# An antibody Fv against a Cellulosilyticum DUF2577 family protein

The starting design is an antibody Fv whose heavy chain (HC) and light chain (LC) sit on neighbouring patches of a DUF2577 family protein from Cellulosilyticum. All structures and binding outcomes here are predictions, with no measured affinities behind them.

Target sequence: MINNPYNGILSIIKQQNNTSSPAVVIGKVISNNPLSVSIGELFLDREDLMVNENIKGFNQGDTLAMVPTSNKQKYIILCKVVNL

Starting design: VH: DVQLQESGPSLVKPSQTLSLTCSVTGDSISSGAWSWIRKFPGNRLEYMGYVANPEDIYYNPSLKSRISITRDTSKNQYYLDLNSVTTEDTATYYCANLQLTYWGQGTLVTVSA VL: DIVLTQSPATLSVTPGNSVSLSCRASQSIRRKLHWYQQKSHESPRLLIKFANELESGIPSRFSGSGSGTDFTLSINSVETEDFGMYFCQQSLTLPLTFGGGTKLEIK

Here is the predicted structure of the unmutated complex.
Amino acid sequence: MINNPYNGILSIIKQQNNTSSPAVVIGKVISNNPLSVSIGELFLDREDLMVNENIKGFNQGDTLAMVPTSNKQKYIILCKVVNL
Amino acid sequence: DVQLQESGPSLVKPSQTLSLTCSVTGDSISSGAWSWIRKFPGNRLEYMGYVANPEDIYYNPSLKSRISITRDTSKNQYYLDLNSVTTEDTATYYCANLQLTYWGQGTLVTVSA
Amino acid sequence: DIVLTQSPATLSVTPGNSVSLSCRASQSIRRKLHWYQQKSHESPRLLIKFANELESGIPSRFSGSGSGTDFTLSINSVETEDFGMYFCQQSLTLPLTFGGGTKLEIK
């Protein structure tokens, strides 16, 4: 239970609700070595990112589900997503 | 390691299209994202945009409908096209990686009648 | 766009003395500020990344500090090869933007 990745996600959502409206945002991997991600005009690098430890790696063009921390100094990569 | 080199004409007439090539060696352009930057007389630097794989492209809104950045992975080259140039587009043009840690030598392009 | 304002525009110094160059951002960019040197007829060369991280191969007389909106590049005991232009650059948002530069020249 404590190591359940959904508990980590829930904690992040609760933190968002204490300071602002929660939002899941979509990021795109621009470069995978070093990792660079964009959310609209936000340019994110390793200084800005926290990663779900279960993700094996990233490829350019990957679409990511992400949430900011409450102070918006970090963005947490939750998972890769695809359109069906 | 990674090396970038700009090539193209040094003189372009107003209203024409400025076309430049960046040749990349030491890495595949399909494994990174690649930028164009220009430096105006008077030392003002402007980030123009990037192209990434799979064709993820960003253009500076200041250049909107005039700019095109494309790539050819078989030649390991990427390109800048800037349409409808004026004398205000006179600048030194640089190619660089996305992180701006590797830069080409720069090529001066003068727009003059 | 995030505006970076560098001061002074020109800084005259005798070799051997130390200097500090200022860069101020129009909004907080945390530590996503980078410093470049550009000598005449050369491309920009990265000196400091993320406000205070010295790039490999750059002499230790260069250092950076600051976070948020106010940043400083310091050069301890300036050498003759240090003269040229210095630019700050932010990587918080696209488009990436640069300061107007500080020219470091011999006094």

Numbering is sequential along each chain, and residues without an HC or LC label belong to the target.

HC Y50 rests on I30, HC L98 lies against I30 and F43, and HC D56 pairs with K28. The LC CDR3 backbone hydrogen-bonds to E41 and F43, while LC R30, R31 and K32 form salt bridges with the acidic loop holding D45, E47 and D48. Each round is compared with the working design, the best so far.

## Round 1: HC N to L at position 53

HC N53, in CDR2, only grazes Q60 and G61. With leucine, predicted binding is reduced, and the edit is dropped. Leucine is just as loosely engaged, so it may expose a hydrophobic group without burying anything.

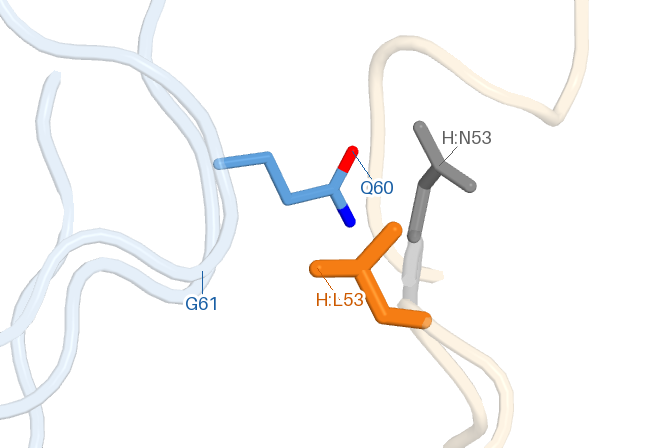
HC N to L at position 53 near Q60 and G61, with the old side chain gray, the new one orange and target residues blue. Here and below, any dashes link polar atoms that lie close in one sampled model; only those that persist from model to model count as bonds in the text.

## Round 2: HC S to T at position 30, LC F to Y at position 50

HC S30, in CDR1, brushes Q60, and LC F50, in CDR2, lies against D45 and E47. The pair is predicted to stabilize the complex greatly and enters the working design. Threonine remains peripheral, while tyrosine keeps the ring contacts and hydrogen-bonds to D45. That bond is a plausible cause, though this round cannot separate the edits.

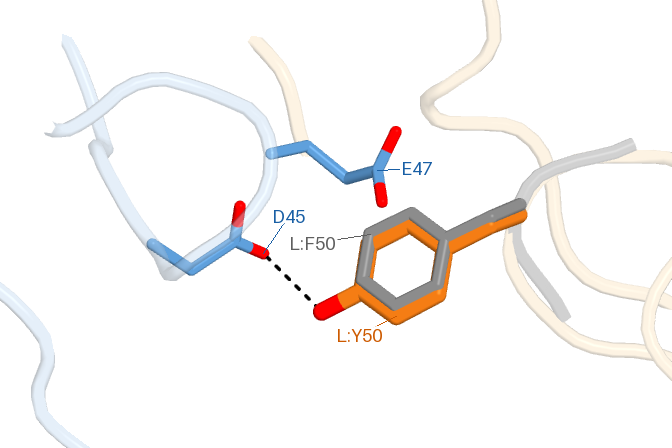
LC F to Y at position 50, with D45 and E47.

## Round 3: LC L to M at position 92

LC L92, in CDR3, touches L42 and makes a backbone hydrogen bond with F43. Predicted binding is unchanged, so leucine stays. Methionine loses the L42 contact but keeps the backbone bond, which may matter more.

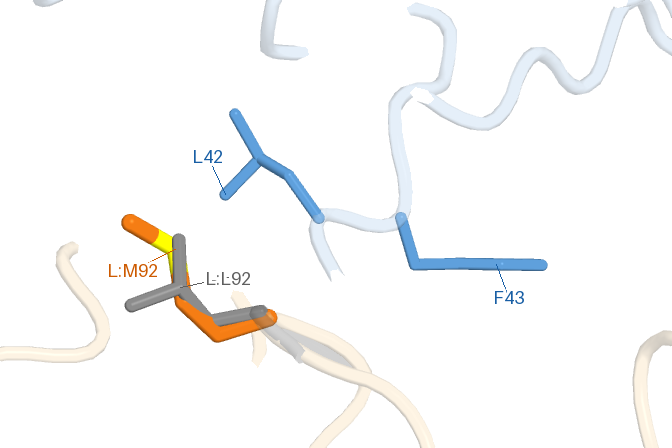
LC L to M at position 92, with L42 and F43.

## Round 4: HC N to D at position 53, LC L to V at position 94

HC N53 now contacts Q60, while LC L94, in CDR3, lies against F43 and bonds to the E41 backbone. Predicted binding is sharply reduced, and neither edit is kept. Aspartate sits only loosely near Q60. Valine keeps leucine's contacts and also touches E41, but LC S91 leaves F43 and LC R30 no longer rests on Q73. Either edit could be responsible.

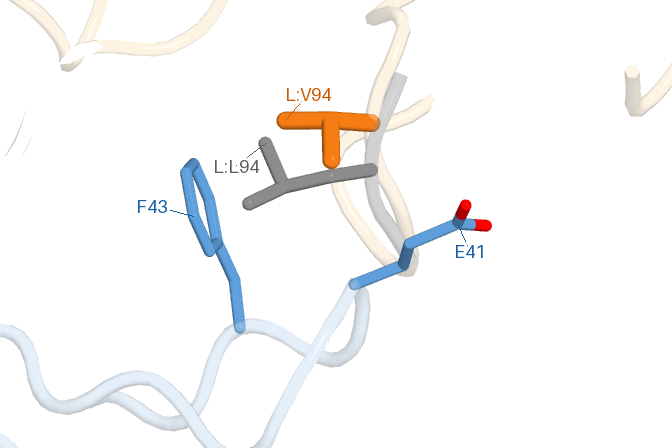
LC L to V at position 94, with E41 and F43.

## Round 5: LC K to R at position 32

LC K32, in CDR1, forms salt bridges with D45 and D48 and hydrogen-bonds to the F43 backbone. Arginine is predicted to destabilize the complex and is set aside. It makes the same contacts, but LC S91 loses F43 and HC Q99 loses a bond to S31. The bulkier group may shift the fit.

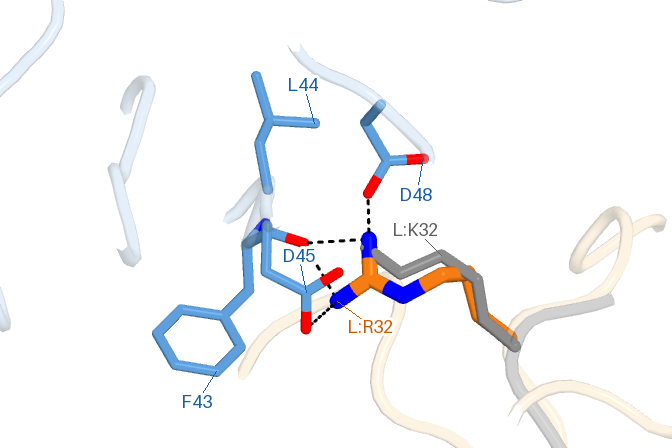
LC K to R at position 32, with F43, L44, D45 and D48.

## Round 6: LC Y to F at position 50

LC Y50 hydrogen-bonds to D45 and lies against D45 and E47. Predicted binding is greatly reduced, so tyrosine stays. Phenylalanine preserves the ring contacts without the bond. Since HC T30 is still present, this points to the hydroxyl as the main source of the round 2 gain.

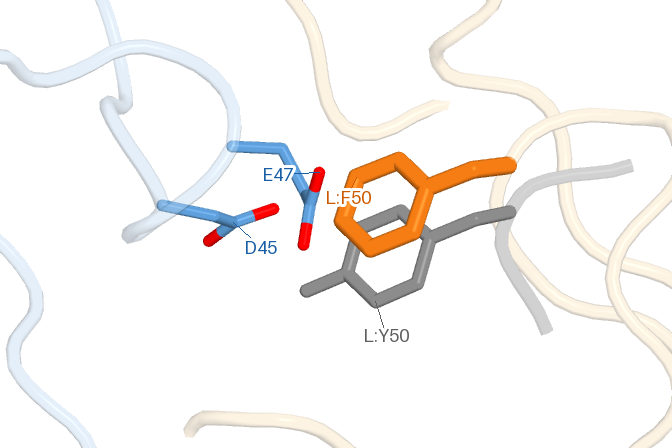
LC Y to F at position 50, with D45 and E47.

## Round 7: LC L to Y at position 94

LC L94 meets F43 with its side chain and E41 with its backbone. The edit leaves predicted binding about the same and is not adopted. Tyrosine keeps both interactions and spreads over E41 and L42, so a ring apparently fits without adding much.

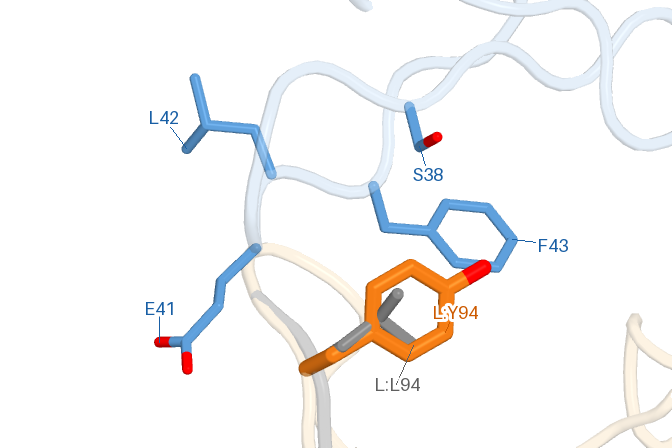
LC L to Y at position 94, with S38, E41, L42 and F43.

## Round 8: LC Y to D at position 50

LC Y50 sits against D45 and E47, bonding to the former. Aspartate is predicted to destabilize the complex severely and is discarded. It puts a negative charge beside both carboxylates, and LC K32 loses its bond to the F43 backbone. Repulsion probably adds to the loss of the ring and hydroxyl.

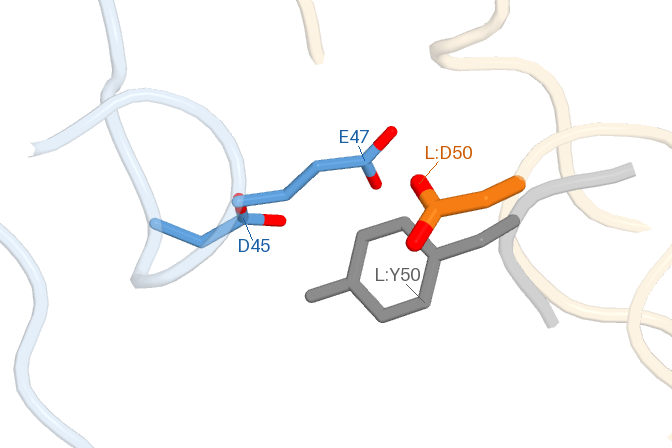
LC Y to D at position 50, with D45 and E47.

## Round 9: HC S to N at position 31, HC D to N at position 56, LC T to L at position 93

HC S31 skims N32 and Q60, HC D56 rests against K28, and LC T93 is only loosely near E41, L42 and F43. Predicted binding is improved, and all three edits are carried forward. HC N31 stays peripheral, HC N56 adds a hydrogen bond to the V29 backbone, and LC L93 settles against L42. HC A52 also reaches I30. A closer fit on both chains may explain the gain, but no edit is isolated.

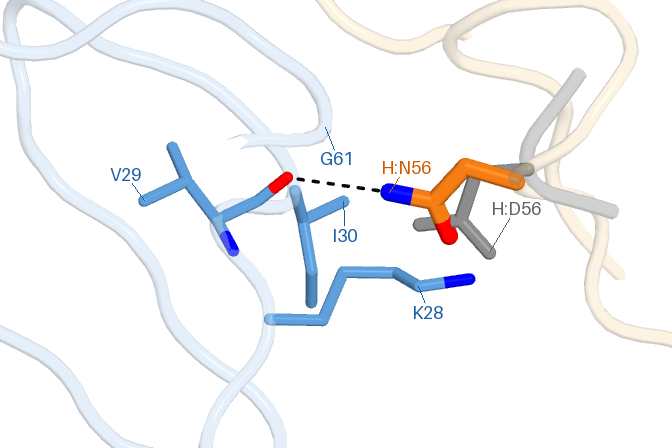
HC D to N at position 56, with K28, V29, I30 and G61.

## Round 10: LC Y to G at position 50, S to Y at position 91, L to Y at position 94

LC Y50 covers D45, R46 and E47, LC S91 touches F43, and LC L94 meets E41 and F43. The set is predicted to destabilize the complex and is dropped. Both new tyrosines keep their predecessors' contacts, but glycine makes no lasting contact and LC R31 loses its salt bridge to E47. Given rounds 6 and 8, removing LC Y50 is the likeliest cause.

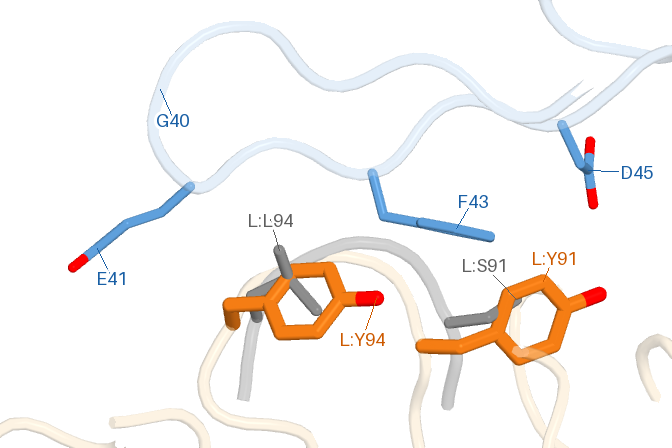
LC L to Y at position 94 and S to Y at position 91, with G40, E41, F43 and D45.

## Round 11: LC L to F at position 93

LC L93 leans on L42. Predicted binding holds steady, and leucine is retained. Phenylalanine makes the same contact, suggesting that either hydrophobic group serves.

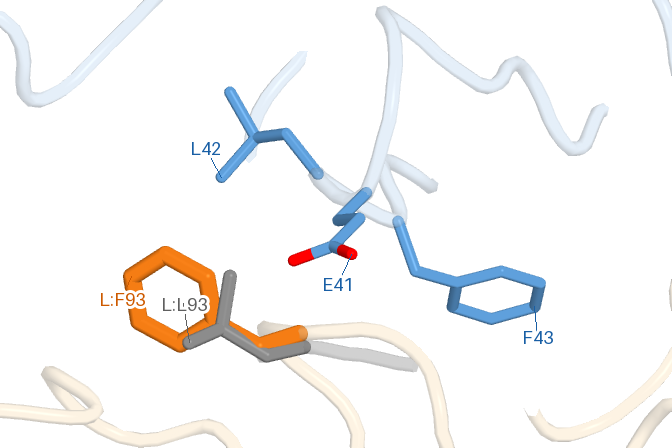
LC L to F at position 93, with E41, L42 and F43.

## Round 12: LC P to Q at position 95

LC P95, in CDR3, has no lasting contact with the target. The edit is predicted to stabilize the complex and joins the working design. Glutamine makes no lasting contact either, but LC L94 now reaches S38 and L42, and HC Q99 bonds to S36, while LC L92 leaves L42. Removing proline's backbone constraint may let the loop seat better.

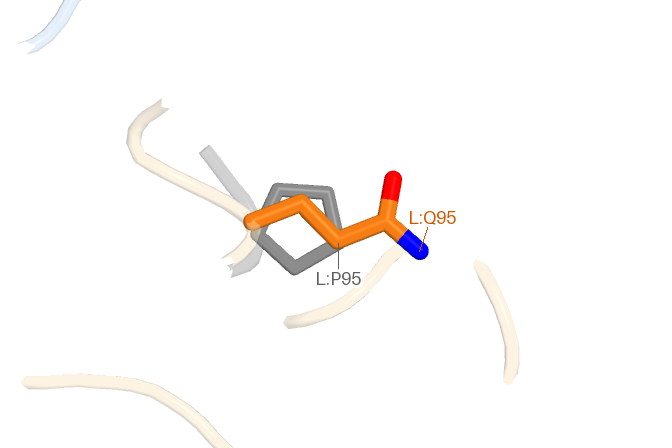
LC P to Q at position 95, with no target residue close enough to be drawn.

## Round 13: HC N to L at position 31, LC K to Y at position 32, LC L to W at position 94

HC N31 grazes N32, LC K32 pairs with D45 and D48, and LC L94 touches S38, E41, L42 and F43. Predicted binding is heavily reduced, and the set is discarded. HC L31 stays peripheral, and tryptophan loses S38 and L42. LC Y32 hydrogen-bonds to D48 and the D45 backbone but cannot form salt bridges. The lost charge is a likely contributor, though not tested alone.

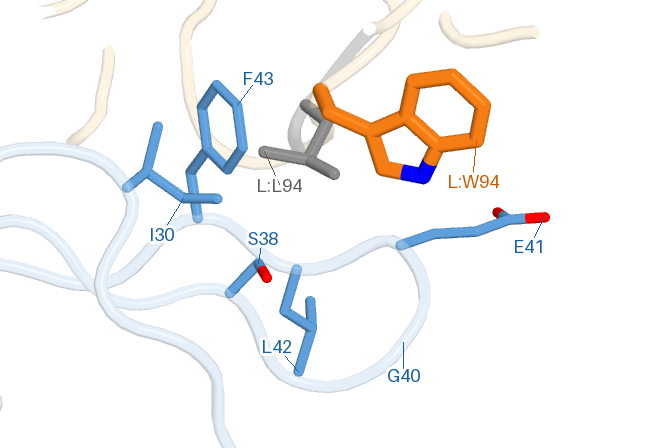
LC L to W at position 94, with I30, S38, G40, E41, L42 and F43.

## Round 14: HC N to Y at position 53, LC L to F at position 94

HC N53 contacts Q60, and LC L94 spans S38, E41, L42 and F43. Together the edits are predicted to destabilize the complex strongly, so neither stays. Tyrosine still meets Q60, phenylalanine trades L42 for G40, and HC N56 loses its bond to V29. These modest shifts do not explain so large a drop.

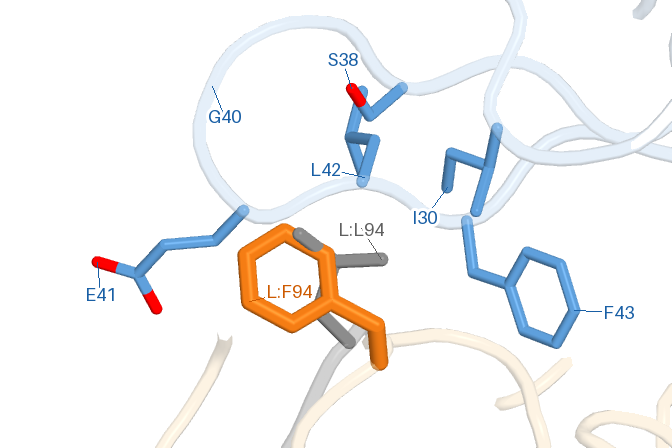
LC L to F at position 94, with I30, S38, G40, E41, L42 and F43.

## Round 15: HC N to H at position 53, LC L to Y at position 93

HC N53 rests against Q60, and LC L93 against L42. Predicted binding is essentially unchanged, as is the working design. Histidine bonds to Q60 through its backbone and tyrosine adds contact with E41, but HC A52 leaves I30 and Q60. Gains and losses may cancel.

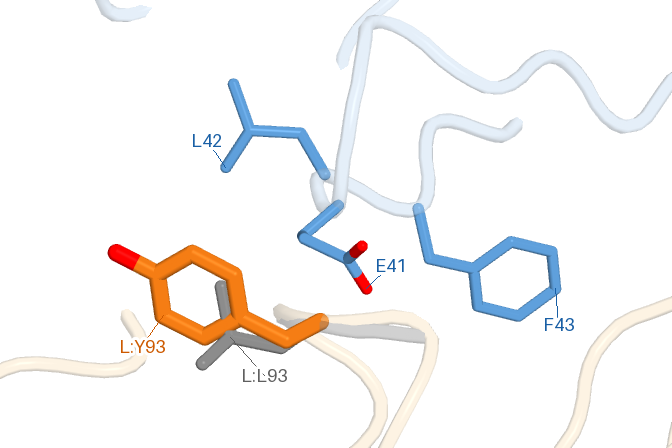
LC L to Y at position 93, with E41, L42 and F43.

## Round 16: HC N to S at position 56

HC N56 hydrogen-bonds to the V29 backbone. Serine is predicted to have little effect on binding and is not adopted. It makes no lasting target contact, so the V29 bond seems dispensable and is unlikely to explain round 9 by itself.

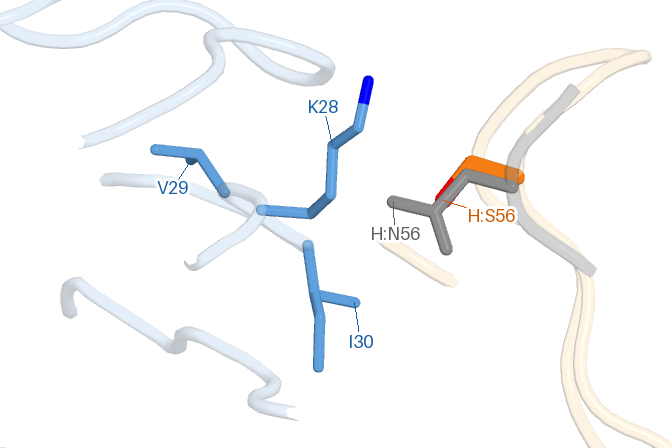
HC N to S at position 56, with K28, V29 and I30.

## Round 17: HC N to M at position 53, HC Q to Y at position 99, LC L to I at position 93

HC N53 touches Q60, HC Q99 in CDR3 lies against P34 and bonds to S36, and LC L93 meets L42. Predicted binding stays level, and the edits are left out. Tyrosine keeps glutamine's contacts and adds a bond to the P34 backbone, while methionine's backbone bonds to Q60. Isoleucine pulls away from L42 and HC A52 loses its contacts, perhaps offsetting those additions.

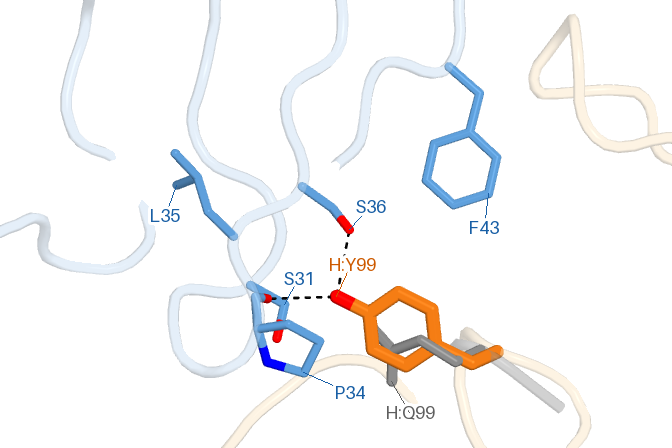
HC Q to Y at position 99, with S31, P34, L35, S36 and F43.

## The final design

The best design comes from round 12, and its predicted binding is greatly improved over the start, with a confidently modelled interface. It carries HC T30, N31 and N56, and LC Y50, L93 and Q95.

Final design: VH: DVQLQESGPSLVKPSQTLSLTCSVTGDSITNGAWSWIRKFPGNRLEYMGYVANPENIYYNPSLKSRISITRDTSKNQYYLDLNSVTTEDTATYYCANLQLTYWGQGTLVTVSA VL: DIVLTQSPATLSVTPGNSVSLSCRASQSIRRKLHWYQQKSHESPRLLIKYANELESGIPSRFSGSGSGTDFTLSINSVETEDFGMYFCQQSLLLQLTFGGGTKLEIK

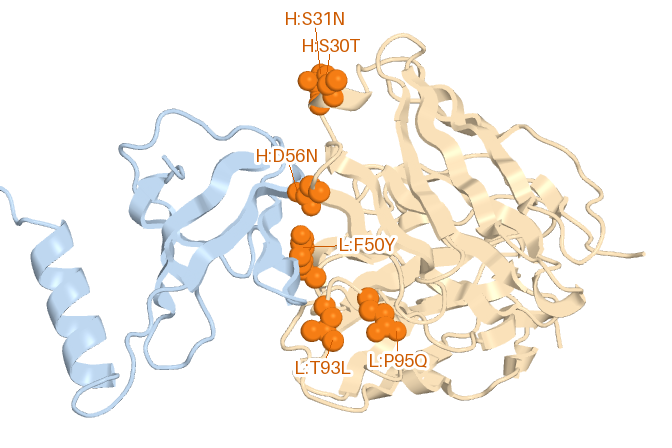
The whole final complex, with the target pale blue, the binder pale orange and side chains that differ from the start as orange spheres.

## What this target wants

At the acidic loop, the predictions favor tyrosine at LC 50, with its hydroxyl bonded to D45, and lysine over arginine at LC 32. LC R30 and R31 add salt bridges, though neither is varied here. Phenylalanine or aspartate at LC 50 carries a large predicted cost.

Along E41 to F43, the modelled interface relies on backbone hydrogen bonds from LC 92 and 94. Leucine suits LC 92 to 94, and larger side chains bring no predicted gain. Glutamine is favored over proline at LC 95, probably through loop shape.

On the HC side, Y50, A52 and L98 cover I30, and Q99 meets P34 and S36. HC 56 tolerates asparagine or serine. At HC 53, the predictions favor keeping asparagine and avoiding leucine, while aspartate and tyrosine appear only in pairs with large predicted losses.